# Shaping a nanobody against yeast MTC2

This site on Saccharomyces cerevisiae maintenance of telomere capping protein 2 (MTC2) poses a mixed chemical problem. Its loops and short helical stretches place hydrophobic side chains among charges and exposed backbone, so a binder must cover greasy surface while replacing the hydrogen bonds that polar groups make with water. All structures and outcomes here are computed predictions, plausible but untested by experiment.

Target sequence: MGDHNLPDFQTCLKFSVTAKKSFLCMYRDSVSKEKLASSMPSTCDIQLKRAINDAYPGGGIKVTVLNSTTASLDSLATTHVKEFEIVIIPDINSLLQPDQAKLVKIMRDCTVAIEKAQSTRIFIGVVHWNNPVQPSGAAKDGDEAGKPAPKTRIFLPTSLRMGAWLKHKFWFACAPPYLDFESSTESSINTRANNSIGMAEEEKQEPESKRSIILNEEANLNDVFVGSTVRRYILDIMVHLRTHRLTYNAKAGGVYTNSLDDVVLLSRLIGLHSGKMFVSPSHVKEASRWYFPMHLELVQRSSMDSSLLYGSDPNLVDEMLEKLAKIKCEEVNEFENPLFLESLVVKNVLSKVVPPV

Starting nanobody: EVQLVESGGRLVRTGGSLRLSCAASGFTFSNYAMGWFRQAPGKEREVVAAISYSGGSTWHADFVKGRFTISRDNAKNTVYLQMNSLKPEDTAVYYCAADEYFGTLEDWTYDYWGQGTQVTVSS

The predicted pose of the binder on its target:
Amino acid sequence: MGDHNLPDFQTCLKFSVTAKKSFLCMYRDSVSKEKLASSMPSTCDIQLKRAINDAYPGGGIKVTVLNSTTASLDSLATTHVKEFEIVIIPDINSLLQPDQAKLVKIMRDCTVAIEKAQSTRIFIGVVHWNNPVQPSGAAKDGDEAGKPAPKTRIFLPTSLRMGAWLKHKFWFACAPPYLDFESSTESSINTRANNSIGMAEEEKQEPESKRSIILNEEANLNDVFVGSTVRRYILDIMVHLRTHRLTYNAKAGGVYTNSLDDVVLLSRLIGLHSGKMFVSPSHVKEASRWYFPMHLELVQRSSMDSSLLYGSDPNLVDEMLEKLAKIKCEEVNEFENPLFLESLVVKNVLSKVVPPV
Amino acid sequence: EVQLVESGGRLVRTGGSLRLSCAASGFTFSNYAMGWFRQAPGKEREVVAAISYSGGSTWHADFVKGRFTISRDNAKNTVYLQMNSLKPEDTAVYYCAADEYFGTLEDWTYDYWGQGTQVTVSS
């Protein structure tokens, strides 16, 4: 994965099913509207259902689409299923704060049920995003006669319209699934022919229950070794993120103590995916690029910058924030990543924290 | 320039109905959550109802539940409050407000406000 791109849906889905963790999928509004001028609501849930079914054919995972309404949330709170369930929330960032709070409670209860091996329900939240919106005119009060006032919302990291506690229920964000016929025609034919000698027994086997396959992957994950020096490296990254100049210190930069467990788990998955039974510093760097951008809390204007208590020039801070806002608007569009600025902060921290040898 | 203009407030009898409208201009209306707030003389401003930017999520205060309904029409840049079974306690100035974030129940989080429209319910 490139430093500037969201990770791909298929890998994120596999990791999240194996780890029993919820994740976000970032959909850009303009792309959806252009492709479905006559019908908007069916695109993301259909695409996600298809991608899940392609990854886990033969059943064993129940996919439920939850409309973002109060009644749908109340119904979800009272239902229980025996299967591994993935709940798609097609427009999670359309929820008002009271409904976001309900969802946090539901997800907390689902986490407890997973820990007690009572049921498995994970969530895919679809976040619809666009470039930050600037009001069409200057501030109406006209603090400066005949001159538009600067708008603090130009700089804002893309508002996901999600409260921090709801965001923390999801461990990372990914790109939408890419529907491409190329892999079904050329890749599968050539791969099957080349692999038939070494893989014929597995390919002839009837599809196992998806629950059985999921349990095998979970067992391998638990065997991936994490050394104490690697755990210290993760902690060093977290400290540098909490104290970074652009992060909002009053919220620990969005980096809480429980982030360690999630980054360790994701590092194990990356290591296992690369064929290793141990976590290396390179696996930690990649896990950090996946995990932290979605959780960081950046300073949005000089009045939020706690460093002003220690003598920083507020005008210089505002000038820096304006420059970053211009970069974010251009690069967010190019890379289709609403978390581009947050990803740059993570890249900066990773360049400064010395990994263990 | 950003404007929120409420209309439809008037004197009605107990048990009557009103529909308030709030026309928005100067911003991309479909990106904003909208709220209706009210303030009676000598009381603090309180949230009445809220609606998400898409209209998919709504909230109503318990004291108006079942009587008031918030809605929006993004094609007309307008948010509405349908008020049925009005009571004298509903007498207040009603304000619409817009929030770019996710629509909280706290008035201080809203970015733009209208001037208000007076609703008076007589016994």

Numbering runs sequentially along each chain and follows no antibody scheme. Each variant is built on, and compared with, the best design so far, called the incumbent.

## CDR1 and CDR3 around target Leu96 and Arg161

The variant W59F, D99E, E100P is a poorer predicted binder than the start. Originally, binder Trp59 rests on target Pro98, binder Glu100 grazes target Arg161, and binder Asp99 has no stable partner. The smaller ring may cover the proline less well, but the variant cannot be placed reliably enough to tell.

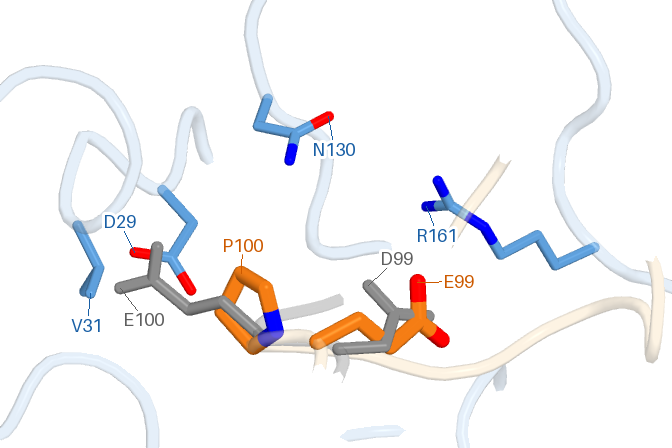
E100P and D99E near target Asp29, Asn130 and Arg161, with the old binder laid onto the new pose, old side chains gray, new ones orange and target residues blue. Each close-up shows one of several predicted models, with close polar atoms joined by dashes; a bond that most other predictions lack is treated as absent in the text.

Pairing A33N with E100P greatly improves predicted binding, and this variant becomes the incumbent. Binder Asn33 in CDR1 lies against target Leu96, which alanine hardly reached, while the backbone of Pro100 in CDR3 hydrogen-bonds to target Arg161. Binder Gly56 gains a backbone bond to target Thr70, although binder Phe102 loses much of its packing. Longer reach and a stiffer CDR3 may both help, but neither mutation is tested alone.

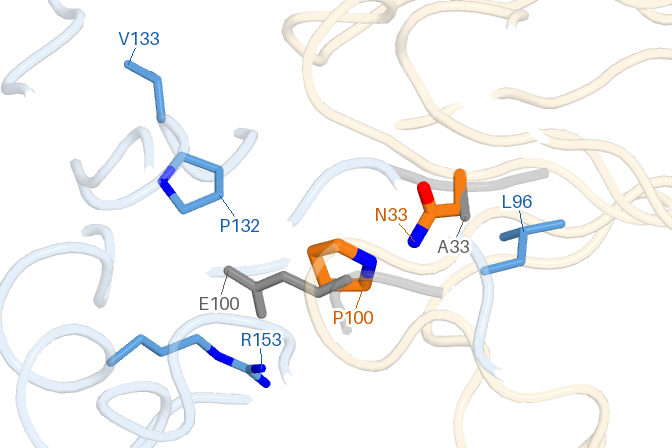
E100P and A33N with target Leu96, Pro132, Val133 and Arg153.

With N33A, D99E and G103D, the design ranks far lower. Its pose is uncertain, but in the incumbent Asn33 touches target Leu96 and Gly103 bonds backbone to backbone with target Gln97. Aspartate may fit poorly where glycine allows so close an approach.

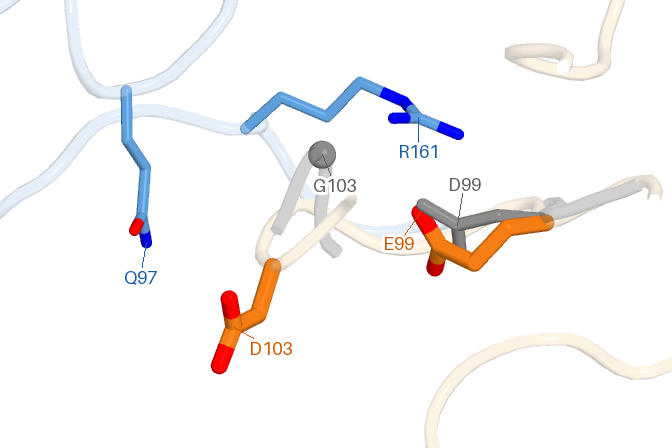
G103D and D99E near target Gln97 and Arg161, with the old binder laid onto the new pose.

N33A, G55S and D99E together reduce predicted binding. Binder Ala33 gives up the contact with target Leu96, and positions 55 and 99 remain without steady partners. The pose shifts, costing CDR2 hydrogen bonds to target Thr70 and Leu96, which may contribute.

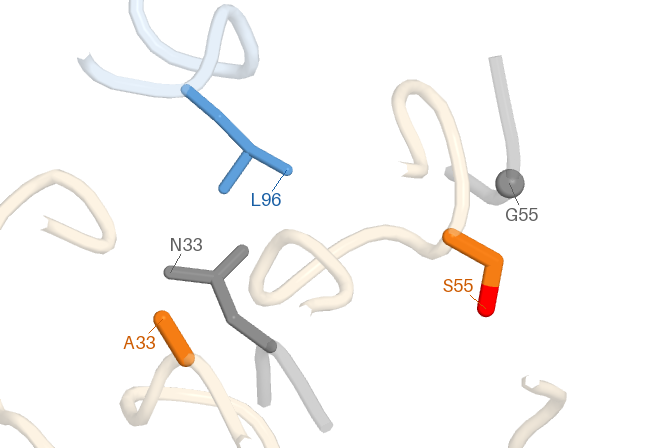
N33A and G55S with target Leu96.

The combination N33A, D99E, F102L is expected to be a much weaker binder. Like the phenylalanine before it, binder Leu102 bonds through its backbone to target Gln97, and it adds packing against target Arg161, Met162 and Gly163. However, position 33 again leaves target Leu96, and CDR2 loses bonds to target Thr70 and Leu96 as the binder moves. These losses may outweigh the local gain.

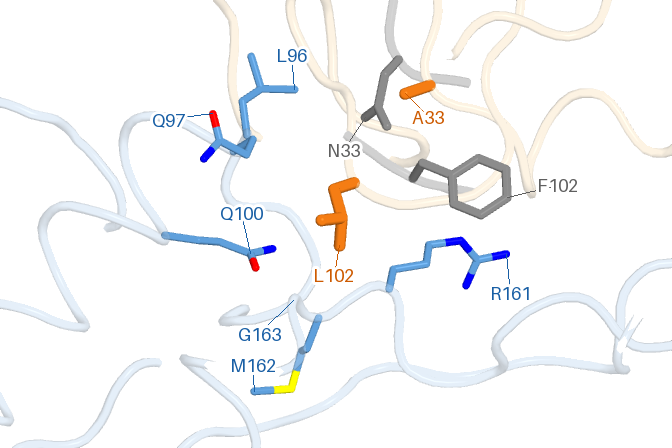
F102L and N33A with target Leu96, Gln97 and Arg161 to Gly163.

Predicted binding is reduced by N33T with D99E. Binder Thr33 only brushes target Leu96, and the CDR2 backbone bonds to target Thr70 disappear. Threonine branches near the backbone and may lack asparagine's reach, though the accompanying D99E clouds that inference.

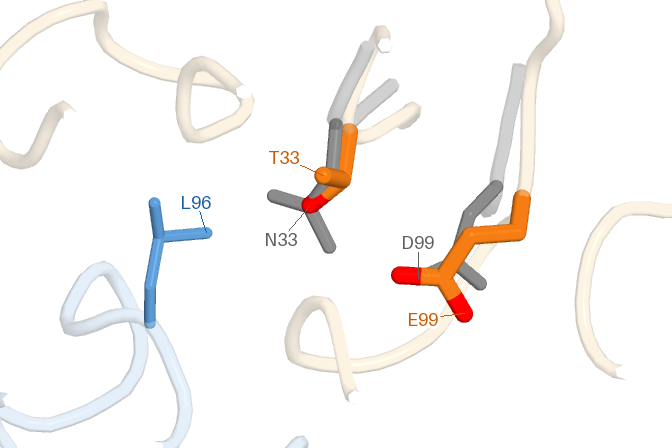
N33T and D99E with target Leu96.

A variant carrying N33A, A50G and D99E ranks far lower. No dependable pose emerges. Binder Asn33 and, marginally, Ala50 both meet target Leu96 in the incumbent, so shrinking them together may leave that leucine poorly covered.

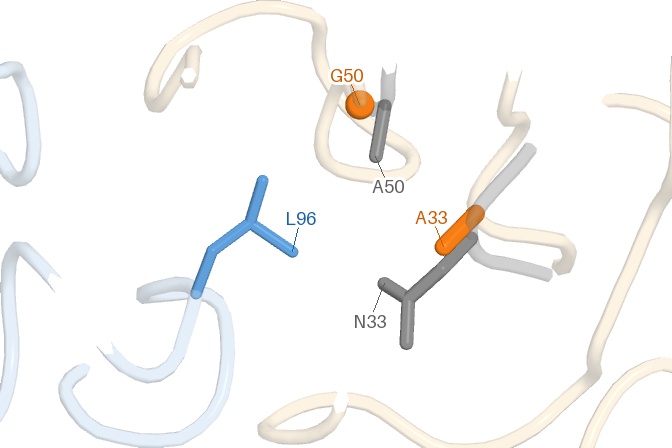
N33A and A50G around target Leu96.

## CDR2 between target Asp91 and Thr70

S54R, G56D, D99E, F102M and D111Q give a better predicted binder, and all are carried forward. Where Ser54 made only glancing contact, binder Arg54 forms salt bridges with target Asp29 and Asp91 and leans on target His128. Binder Met102 retains a backbone bond to target Gln97 and lays its flexible side chain across target Arg161 to Gly163.

The shifted pose has possible costs. Binder Asp56 trades the bond to target Thr70 for one to Ser94 and sits near the like charge of target Asp91, while binder Gln111 gives up a salt bridge to target Arg153. Pairing arginine with an acidic patch is an attractive explanation for the gain, but it is not isolated. Binder Glu99, still without a steady partner, is evidently compatible with improvement.

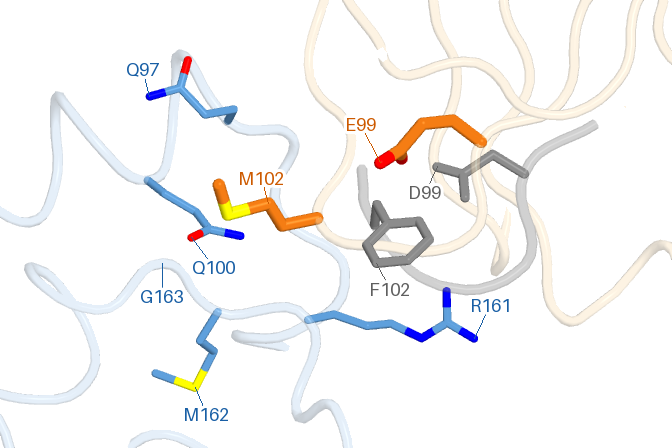
F102M and D99E with target Gln97, Gln100 and Arg161 to Gly163.

Adding N33Q and Y53N sharply reduces predicted binding. In the incumbent, Tyr53 hydrogen-bonds to target Asn93 and presses against target Ser94 and Arg161, while Asn33 now makes only light contact. Losing the broad aromatic ring could explain the drop, but the pose is unreliable and the longer glutamine may share the blame.

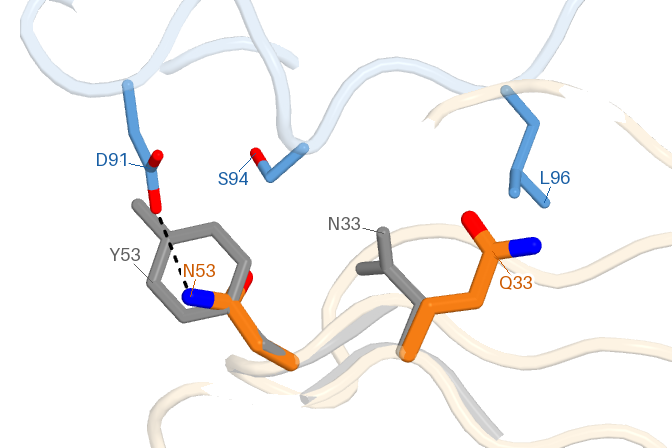
Y53N and N33Q near target Asp91, Ser94 and Leu96, with the old binder laid onto the new pose.

The variant D56G, T58Y, W108K ranks higher and becomes the incumbent. Restoring binder Gly56 removes a negative charge beside target Asp91 and recovers the backbone bond to target Thr70. Binder Tyr58, replacing a threonine that skimmed target Leu96, rests on Thr70 and bonds to it through the backbone. Binder Asn33 settles back onto target Leu96, while position 108 has no steady contact before or after. Relief of charge repulsion plausibly contributes.

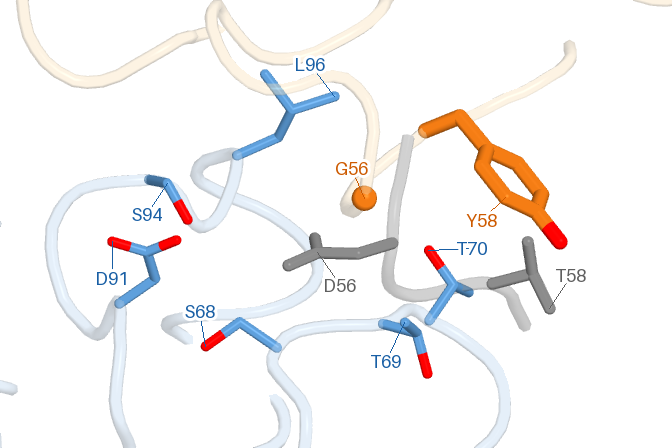
D56G and T58Y with target Ser68 to Thr70, Asp91, Ser94 and Leu96.

Y58I alone leaves predicted binding essentially unchanged. Binder Ile58 only grazes target Thr70, Leu96 and Asp99, and the backbone bonds from positions 56 and 58 to Thr70 vanish as the pose shifts. Binder Ser52 and Tyr53 gain bonds to target Ser94 and Asn93, respectively, perhaps compensating. The incumbent keeps Tyr58, though the ring appears dispensable.

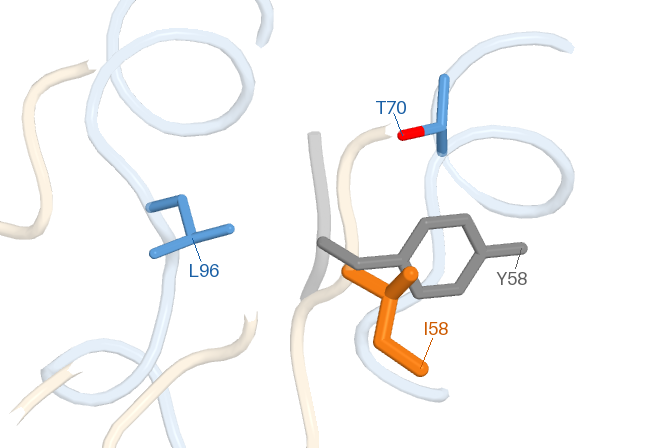
Y58I beside target Thr70 and Leu96.

Y58T, D107K and K108W yield a slightly poorer predicted binder. The hold on target Thr70 loosens again, and binder Asn33 also loses its packing against target Leu96. Binder positions 107 and 108 have no lasting contacts in either design. A larger hydrophobic side chain may suit position 58, but the CDR3 mutations could matter indirectly.

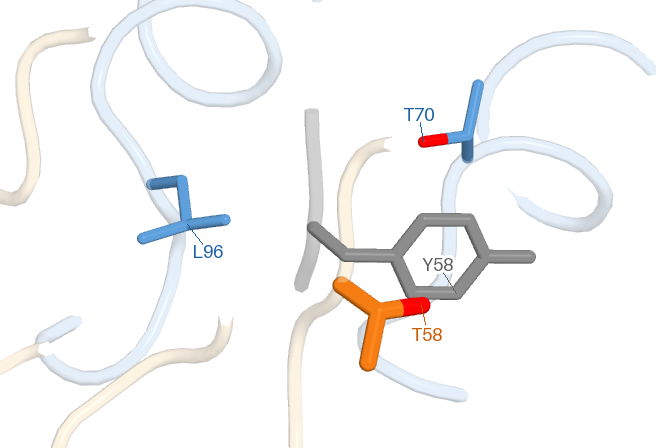
Y58T beside target Thr70 and Leu96.

## The periphery of CDR3

With Y101I and D107M, the nanobody is expected to be a weaker binder. Binder Tyr101 lightly touched target Arg161, whereas Ile101 meets target Asp305 and Ser306 in a shifted pose, and position 107 stays unengaged. Binder Met102 loses its backbone bond to target Gln97, and binder Arg54 its packing against target Asp91, so the new contacts may displace more useful ones.

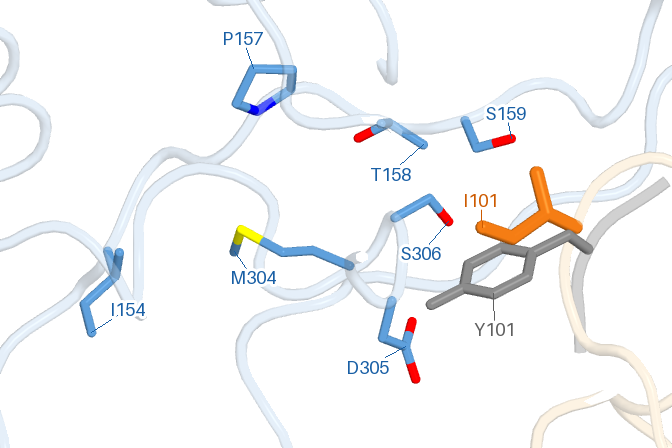
Y101I with target Ile154, Pro157 to Ser159 and Met304 to Ser306.

K108H ranks about level with the incumbent and is not kept. Neither lysine nor histidine engages the target steadily. The pose moves and adds contacts with target Glu34, Leu36 and Ala37, a reminder that extra contacts need not improve a prediction.

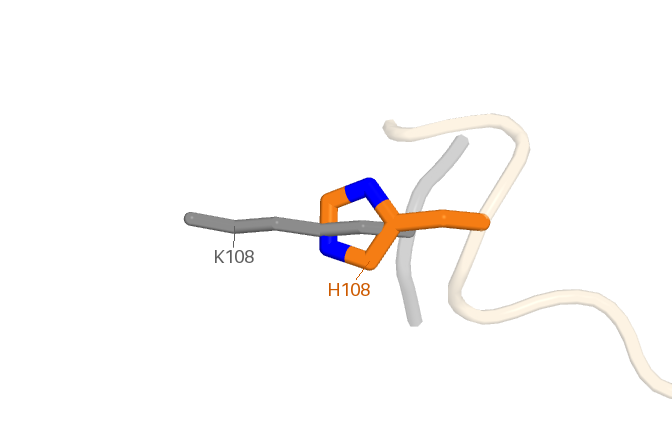
K108H, with no target residue near enough to be drawn.

## What this surface asks of a binder

The best design is the incumbent established by D56G, T58Y and W108K. Relative to the start it carries A33N, S54R, T58Y, D99E, E100P, F102M, W108K and D111Q. It ranks far higher, although its interface is modelled with only moderate confidence.

Final nanobody: EVQLVESGGRLVRTGGSLRLSCAASGFTFSNYNMGWFRQAPGKEREVVAAISYRGGSYWHADFVKGRFTISRDNAKNTVYLQMNSLKPEDTAVYYCAAEPYMGTLEDKTYQYWGQGTQVTVSS

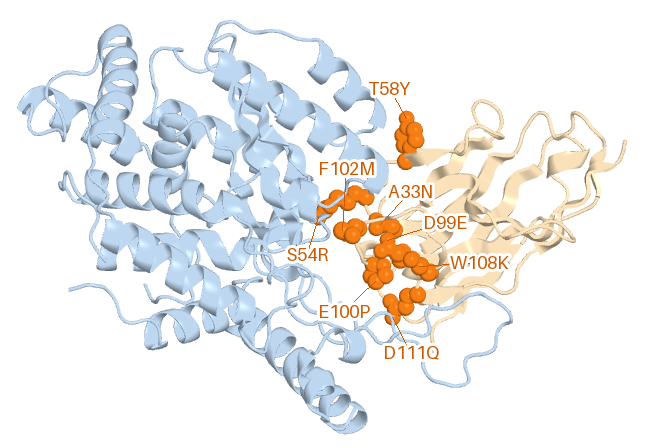
The final complex, with the target pale blue, the binder pale orange and side chains that differ from the start as orange spheres.

The predictions favor a binder that follows the target from Ser94 to Pro98. Binder Asn33 and Ser52 cover target Leu96, binder Ser57 bonds to that leucine's backbone, and binder Trp59 and Leu105 supply hydrophobic surface for target Pro98. In CDR2, the favored pattern is an aromatic residue at 53, arginine at 54 facing target Asp29 and Asp91, glycine at 56, and tyrosine or isoleucine at 58. In CDR3, it is proline at 100, flexible methionine at 102 over target Arg161 to Gly163, and glycine at 103, with the last two offering their backbones to target Gln97.

Most mutations come in groups, so the cautions are inferences too. The predictions argue against shrinking the side chains around target Leu96, removing the ring at binder position 53, or placing an acid at binder position 56 or 103. They also give no reason to trade central contacts for new ones at the rim.